The target is a lipocalin-like domain-containing protein from Maribacter.

Target sequence: MRYLFPFLFVMLLGCTDDDLNGDVIIHDIIGKWQLEATKISPGGIVDWTFVDDGVVYEFSKDGTLQLSKWEGCKAPVNGTFAIGEERLYLRFLCNSELYEPVYLISFEESKLILGFLGCIEECSYRFKKID

Starting minibinder: DEEERLRRALRRLRREFNRFMEEGDIESFLKAVREARRLMKNRKLKVYLMRIEVILEQRGKDPEGMEMIAEIFERFLEALEAQ

The two are predicted to dock like this:
């Protein structure tokens, strides 16, 4: 609630910048991203855990997706993606079964942060840009 | 005014959650979840609502899905009262 801050008067001078860093734009995700850390909480506060040789996600301008691996699937895994309302929707086949995981998507210090929305607890994945 | 709309959305959300758990009314509960999510400014609370929304859309009222939704909703209410 921005009631104490008269945003109508500030929108003329100050409101133009603070929304740009919070929004995810599909262009910002294009490219190759390698998993570098996970944060999976069983019920408490946890730190990021390093991942060695993490999976690579590749997002292309035409809406196609490639995963370098996915547990139980023949690699590489090909599919599609879409972004809407801060969520990343993936769609791919693994052994002829359809998978459609949905993630909360955000950026922190140029890292891509995906939060799996099928978890009751925190299941977060941090990716570094590799291209 | 904006705070009042959120307050009404949260009352509707609690009511429709109870109906979902008792009667399995998916559509009314999903609508209430979406409205509350769009009005919610607190990011942590908004994420709880996003989780409920996605699970409801993908699992409907299957028993495991309902159990997950109930647990997330309880945590949402606890977080809401802690602020």
């Amino acid at each position: 609630m921005r009631y104490l801050f008269p945003f109508l008067f500030v929108m003329l001078l100050g409101c133009t910048d603070d929304d740009l860093n919070g929004d995810v734009i599909i262009h910002d995700i294009i490219g190759k991203w390698q998993l570098e850390a996970t944060k999976i909480s069983p019920g408490g506060i946890v730190d990021w855990t390093f991942v060695d040789d993490g999976v690579v996600y590749e997002f292309s301008k035409d809406g196609t997706l490639q995963l370098s691996k996915w547990e139980g699937c023949k690699a590489p895994v090909n599919g599609t993606f879409a972004i809407g309302e801060e969520r990343l929707y993936l769609r791919f086949l693994c052994n002829s079964e359809l998978y459609e995981p949905v993630y909360l998507i955000s950026f922190e210090e140029s890292k891509l942060i995906l939060g799996f929305l099928g978890c009751i607890e925190e299941c977060s994945y941090r990716f570094k840009k590799i291209d | 005014d904006e705070e009042e709309r959120l307050r009404r959305a949260l009352r509707r959300l609690r009511r429709e959650f109870n109906r979902f758990m008792e009667e399995g009314d998916i559509e009314s509960f999903l609508k209430a979840v979406r409205e509350a999510r769009r009005l919610m400014k607190n990011r942590k609370l908004k994420v709880y609502l996003m989780r409920i929304e996605v699970i409801l859309e993908q699992r409907g009222k299957d028993p495991e899905g309902m159990e997950m939704i109930a647990e997330i909703f309880e945590r949402f209410l606890e977080a809401l009262e802690a602020q």

Every structure and binding effect here is computed rather than measured.

## Mutant 1: R37->W

Binder R37, on helix 2, forms a salt bridge with target E85 but also lies near the positive charge of target R87. What R37->W does, basically, is boost predicted binding. The tryptophan packs against E85. Removing the repulsion while keeping a contact probably outweighs the lost salt bridge, and the swap is carried forward.

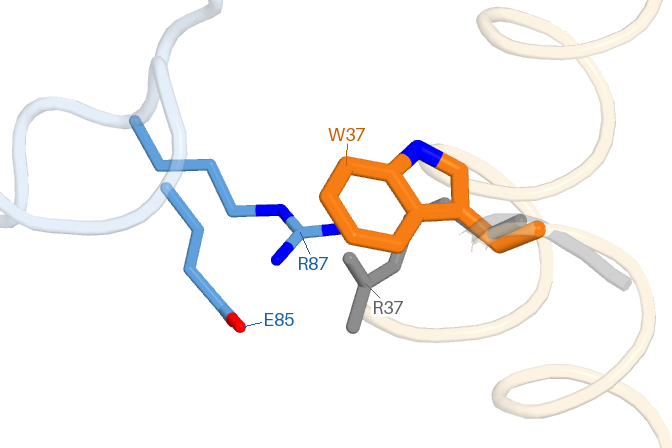
R37->W beside target E85 and R87, with the old side chain gray, the new one orange and target residues blue. Only one of the repeated predictions is pictured each time, with dashes for its possible hydrogen bonds; the description keeps to bonds found in a majority of the models.

## Mutant 2: R43->N

Binder R43, on helix 3, makes a salt bridge with target E86. Carrying R43->N, the binder is predicted to be severely impaired relative to the best design so far. No reliable bound structure emerges. Asparagine is short and neutral, so the missing charge pair is the likely cause. R43 stays.

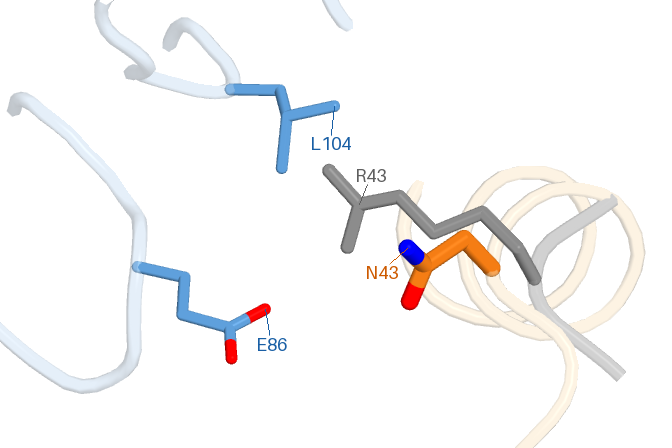
R43->N with target E86 and L104.

## Mutant 3: R43->V/R51->F

Binder R43 pairs with target E86, while R51, further along helix 3, lies against target L117 and hydrogen-bonds to the backbone of C119 and E121. When R43->V/R51->F is evaluated, it is predicted to bind far more weakly than the best design so far. Its placement is uncertain. Neither hydrophobic replacement can supply the old polar contacts, but their effects cannot be separated here. Both are dropped.

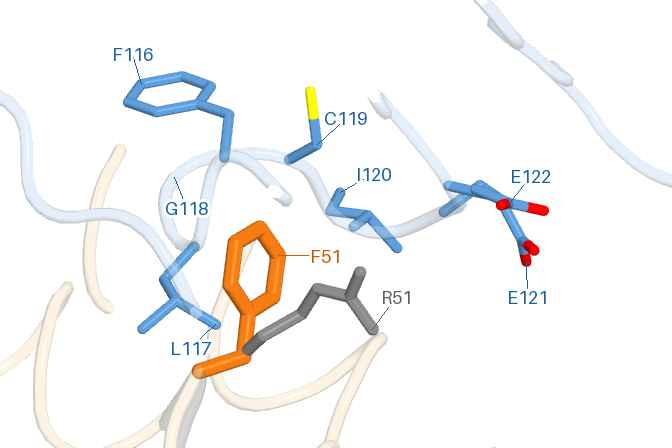
R51->F laid onto the earlier design's pose, with target residues F116 through E122.

## Mutant 4: V47->L

Binder V47, on helix 3, only grazes target L104. The affinity prediction for V47->L is a decline from the best design so far. Leucine brushes target L104 and L117 without settling against either. The longer side chain may fit less well, although such faint contacts explain little. Valine stays.

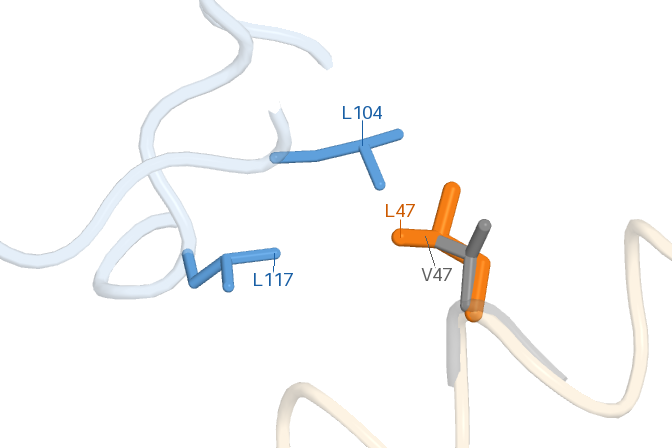
V47->L near target L104 and L117.

## Mutant 5: L45->A

Binder L45, on helix 3, has no lasting contact with the target. Introduce L45->A and what you get is an improvement in predicted binding. Alanine makes no steady contact either, so the interface does not explain the gain. An effect within the binder is possible, since alanine favors helices. The swap joins W37.

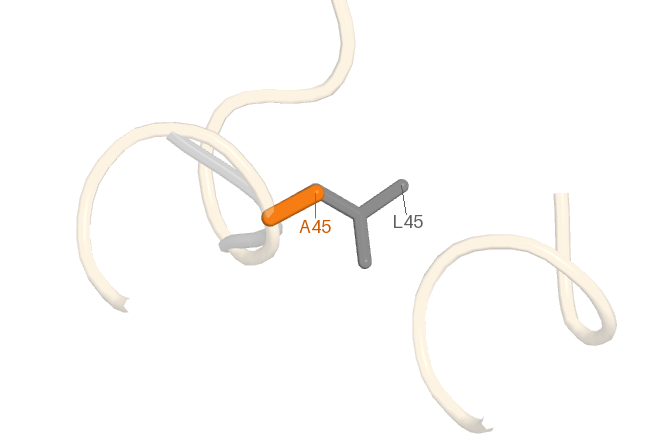
L45->A, with no target residue close enough to draw.

## Mutant 6: F73->Y

Binder F73, on helix 4, does not consistently touch the target. Applied to the best design so far, F73->Y is roughly neutral for computed binding. Tyrosine also stays out of the interface, so its added hydroxyl presumably has no target partner. F73 is retained.

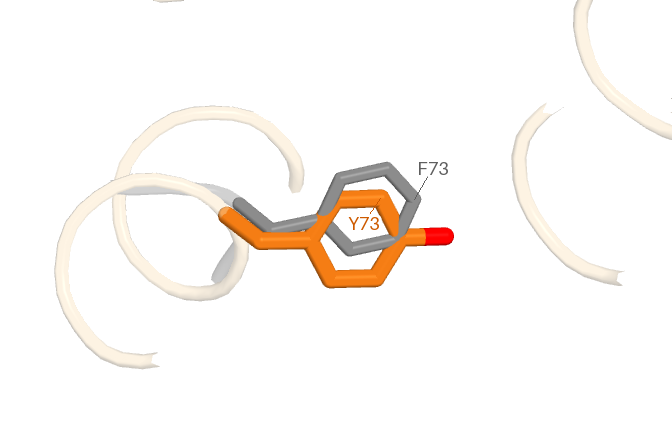
F73->Y, with no target residue near enough to show.

## Mutant 7: R51->K/M66->R

Binder R51 rests against target L117 and E121 and hydrogen-bonds to the backbone of C119 and E121. Binder M66, on helix 4, has no steady target partner. What R51->K/M66->R does is raise predicted binding.

K51 keeps those backbone bonds, adds one to target F116, and packs against L117 and I120, while R66 stays out of contact. Lysine's compact ammonium group may suit this cluster of backbone carbonyls, but neither swap is tested alone, so the credit belongs to the pair. Both are carried forward.

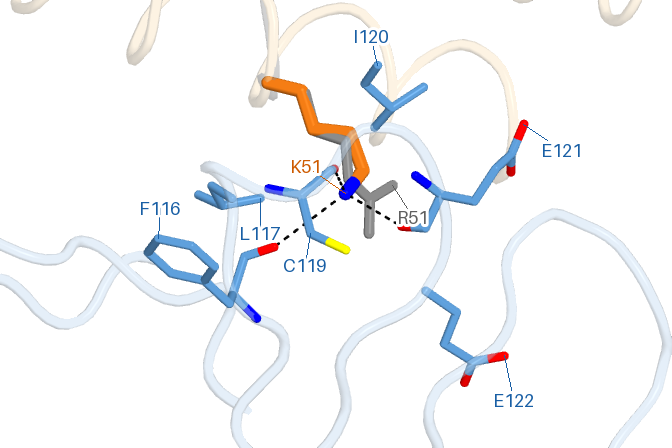
R51->K among target F116, L117, C119, I120 and E121.

## Mutant 8: K51->L/E71->Q

Binder K51 bonds to the backbone of target F116, C119 and E121, and binder E71, on helix 4, leans on target I120. With K51->L/E71->Q, the binder is greatly impaired in modelled binding compared with the best design so far. No dependable pose is found. Leucine's side chain cannot donate hydrogen bonds, a plausible cause, though Q71 may contribute. Neither is kept.

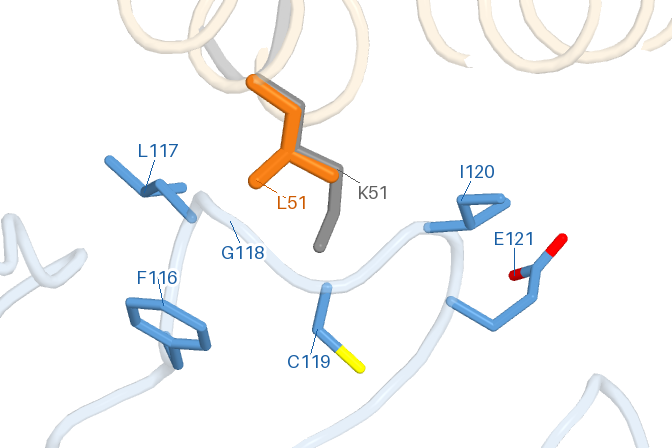
K51->L placed on the earlier design's pose, with target F116 through E121.

## Mutant 9: K51->A/Q58->H

Both binder residues reach from helix 3 to the target's backbone, K51 at F116, C119 and E121, and Q58 at E100. On evaluation, K51->A/Q58->H is expected to bind much more weakly than the best design so far. The binder cannot be placed with confidence. Alanine removes lysine's hydrogen-bond donor and histidine may not match glutamine's geometry, so either could matter. Both are discarded.

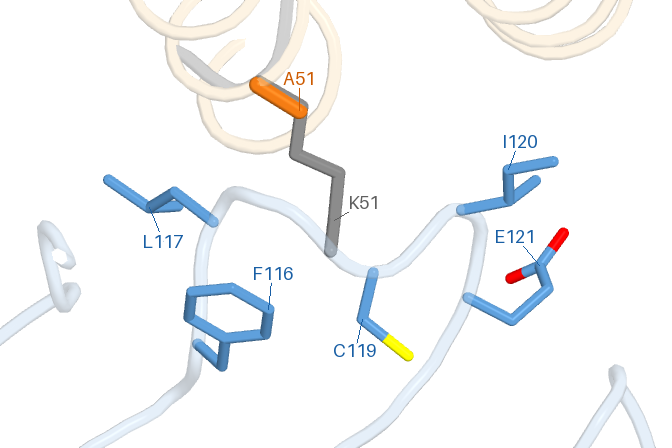
K51->A overlaid on the earlier design's pose, with target F116, L117, C119, I120 and E121.

## Mutant 10: V47->M

In the best design so far, binder V47 packs against target L104. For V47->M, predicted affinity declines. Methionine finds no steady target contact, and the salt bridge from binder R43 to target E86 disappears. As with leucine, a longer side chain seems to fit less well than compact valine, which stays.

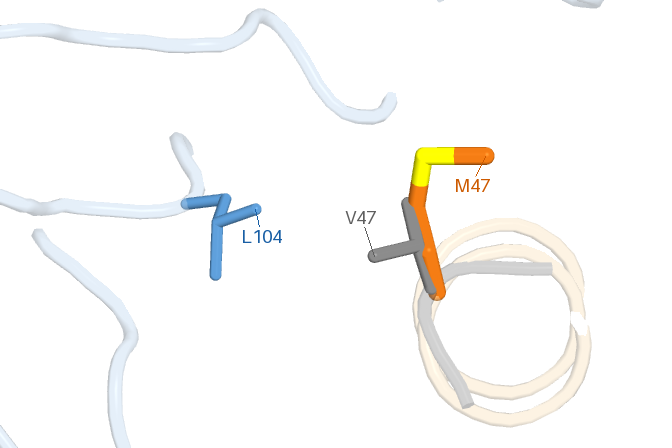
V47->M beside target L104.

## Mutant 11: R43->F/I55->M

Binder R43 pairs with target E86, and binder I55, also on helix 3, sits against target G118. Introduce R43->F/I55->M and you get a steep decline in predicted binding. There is no trustworthy structure to inspect. Every mutant lacking R43 fares badly, which points to the salt bridge, although M55 cannot be cleared. Neither swap is adopted.

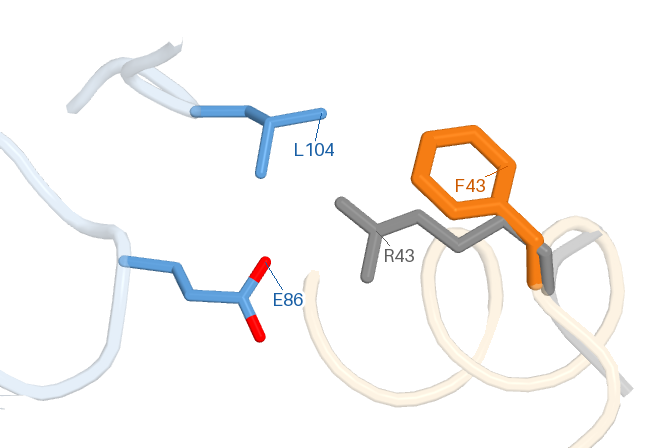
R43->F laid onto the earlier design's pose, with target E86 and L104.

## Mutant 12: K51->F

Besides its backbone hydrogen bonds, binder K51 packs against target L117 and I120. Applied alone to the best design so far, K51->F strongly disfavors predicted binding. The binder adopts a different pose, with F51 against target G79, R91, F92, L93 and L98. This single swap suggests that the original site needs a hydrogen-bond donor, which hydrophobic bulk cannot replace. Lysine stays.

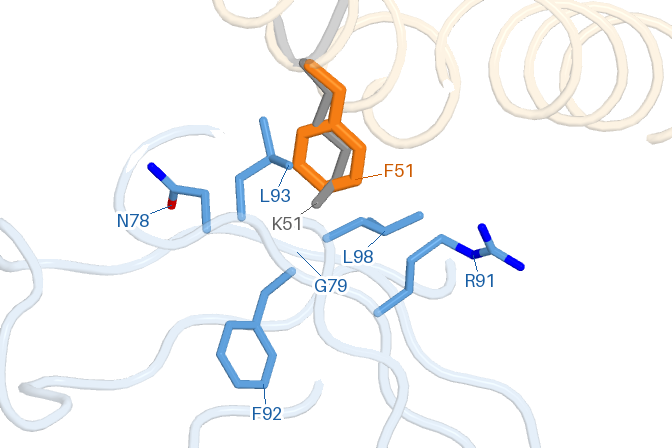
K51->F with the old binder laid onto the new pose, near target G79, R91, F92, L93 and L98.

## Mutant 13: Y48->F

Binder Y48, on helix 3, both hydrogen-bonds to and lies against target E121. What Y48->F does, basically, is leave predicted binding about where it was. Phenylalanine just skims target I120, and binder K51 loses its packing there. The hydroxyl's bond apparently adds little, perhaps because water can satisfy the glutamate instead. Y48 is retained.

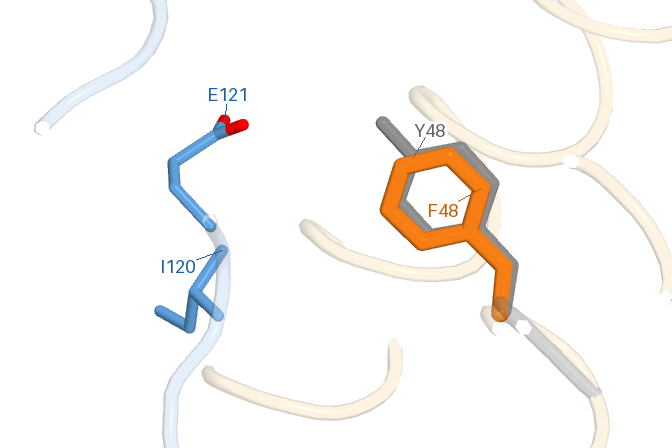
Y48->F near target I120 and E121.

## Mutant 14: E53->R/E71->Q

Binder E53, on helix 3, forms a salt bridge with target R87, while binder E71 touches target I120. Carrying E53->R/E71->Q, the binder falls far below the best design so far in predicted binding.

The pose changes: R53 makes a salt bridge with the target's own E71, and binder Q71 meets target P42. Reversing the charge opposite R87 probably destabilizes the original arrangement, but E71->Q is never tested alone and may share the blame. Both are dropped.

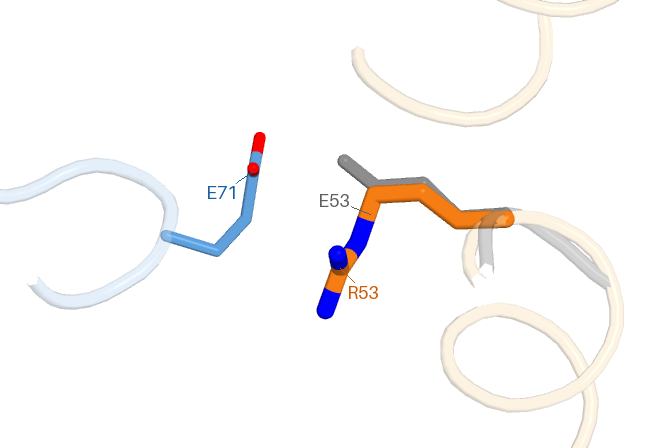
E53->R with the old binder laid onto the new pose, beside target E71.

## Mutant 15: W37->D

Binder W37 now lies against target E85 and R87. Once evaluated, W37->D is predicted to bind more weakly than the best design so far. Aspartate gains a salt bridge with R87, but the ring's packing is gone, and binder M50 loses its contact with target E86. A broad neutral surface seems to suit this mixed-charge patch better than either charge. Tryptophan stays.

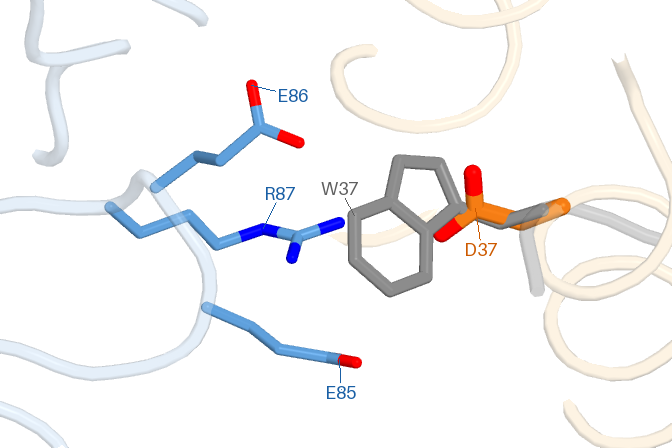
W37->D with target E85, E86 and R87.

## Mutant 16: Y48->L

Binder Y48 offers target E121 both packing and a hydrogen bond. The affinity prediction for Y48->L shows no real departure from the best design so far. Leucine has no steady target contact. Binder K51 trades its backbone bond to target F116 for one to I120 and stops packing on I120. Binder R75 loses its packing on target E121, whose like charge now lies near binder E71. The interface appears to absorb these shifts, but the swap is not adopted.

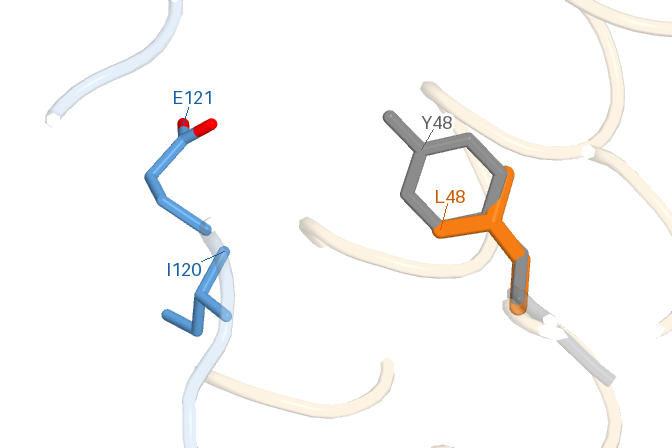
Y48->L near target I120 and E121.

## Mutant 17: M50->P

Binder M50, on helix 3, nestles among target E86, R87, L104 and L117. Introduce M50->P and the result is a large drop in predicted binding. Proline reaches only L117. Binder W37, R43 and M68 also lose their contacts with target E85, E86 and I120, respectively. Proline lacks the backbone NH that a helix relies on, so distortion probably compounds the lost packing. M50 stays.

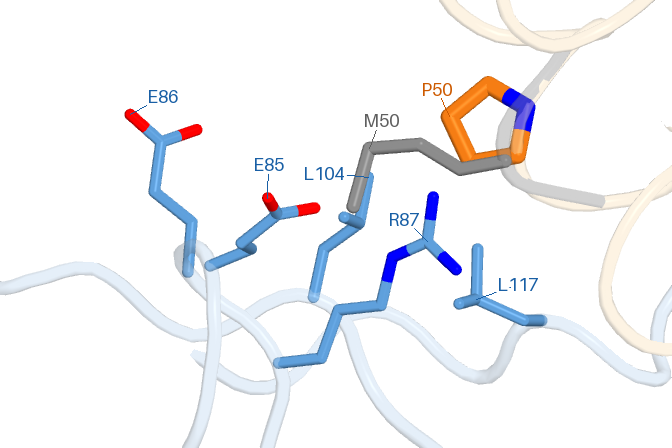
M50->P among target E85, E86, R87, L104 and L117.

## The resulting design

The overall best is mutant 7, which carries R37->W/L45->A/R51->K/M66->R and is predicted to bind far better than the start, with a confidently modelled interface.

Final sequence: DEEERLRRALRRLRREFNRFMEEGDIESFLKAVREAWRLMKNRKAKVYLMKIEVILEQRGKDPEGREMIAEIFERFLEALEAQ

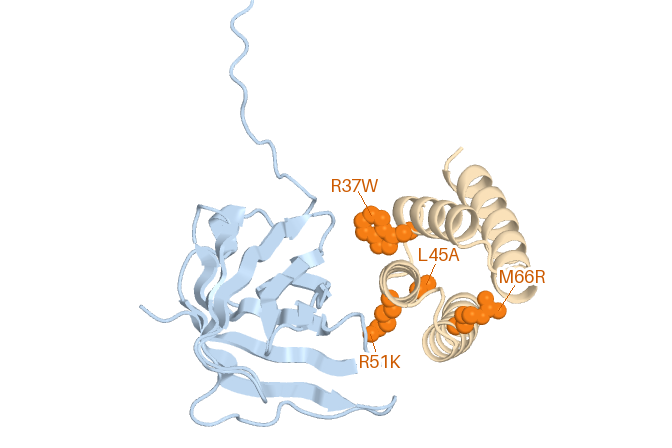
The final complex, with the target pale blue, the binder pale orange and side chains that differ from the start as orange spheres.

## What this target wants

The predictions favor an interface built around binder helix 3. Position 51 needs a long, positive hydrogen-bond donor, lysine in the best design, for the target backbone at F116, C119 and E121. Arginine at 43 complements target E86, and glutamate at 53 appears to do the same for R87. On helix 2, tryptophan at 37 suits target E85 and R87 better than arginine or aspartate.

For packing, the predictions favor compact valine at 47 and methionine at 50. Binder V54 and I55 cover target V102, L117 and G118, and binder Q58 bonds to the backbone of target E100. On helix 4, M68, E71, I72 and R75 surround target I120, with R75 also pairing with E121. From V54 onward, these roles rest on modelled contacts, without single swaps to test them.

Binder positions 48 and 73 tolerate the swaps tried, and alanine is favored over leucine at 45 for reasons the contacts leave open. The predictions argue against hydrophobic residues at 51, uncharged ones at 43, longer side chains at 47, proline at 50 and, probably, a positive charge at 53.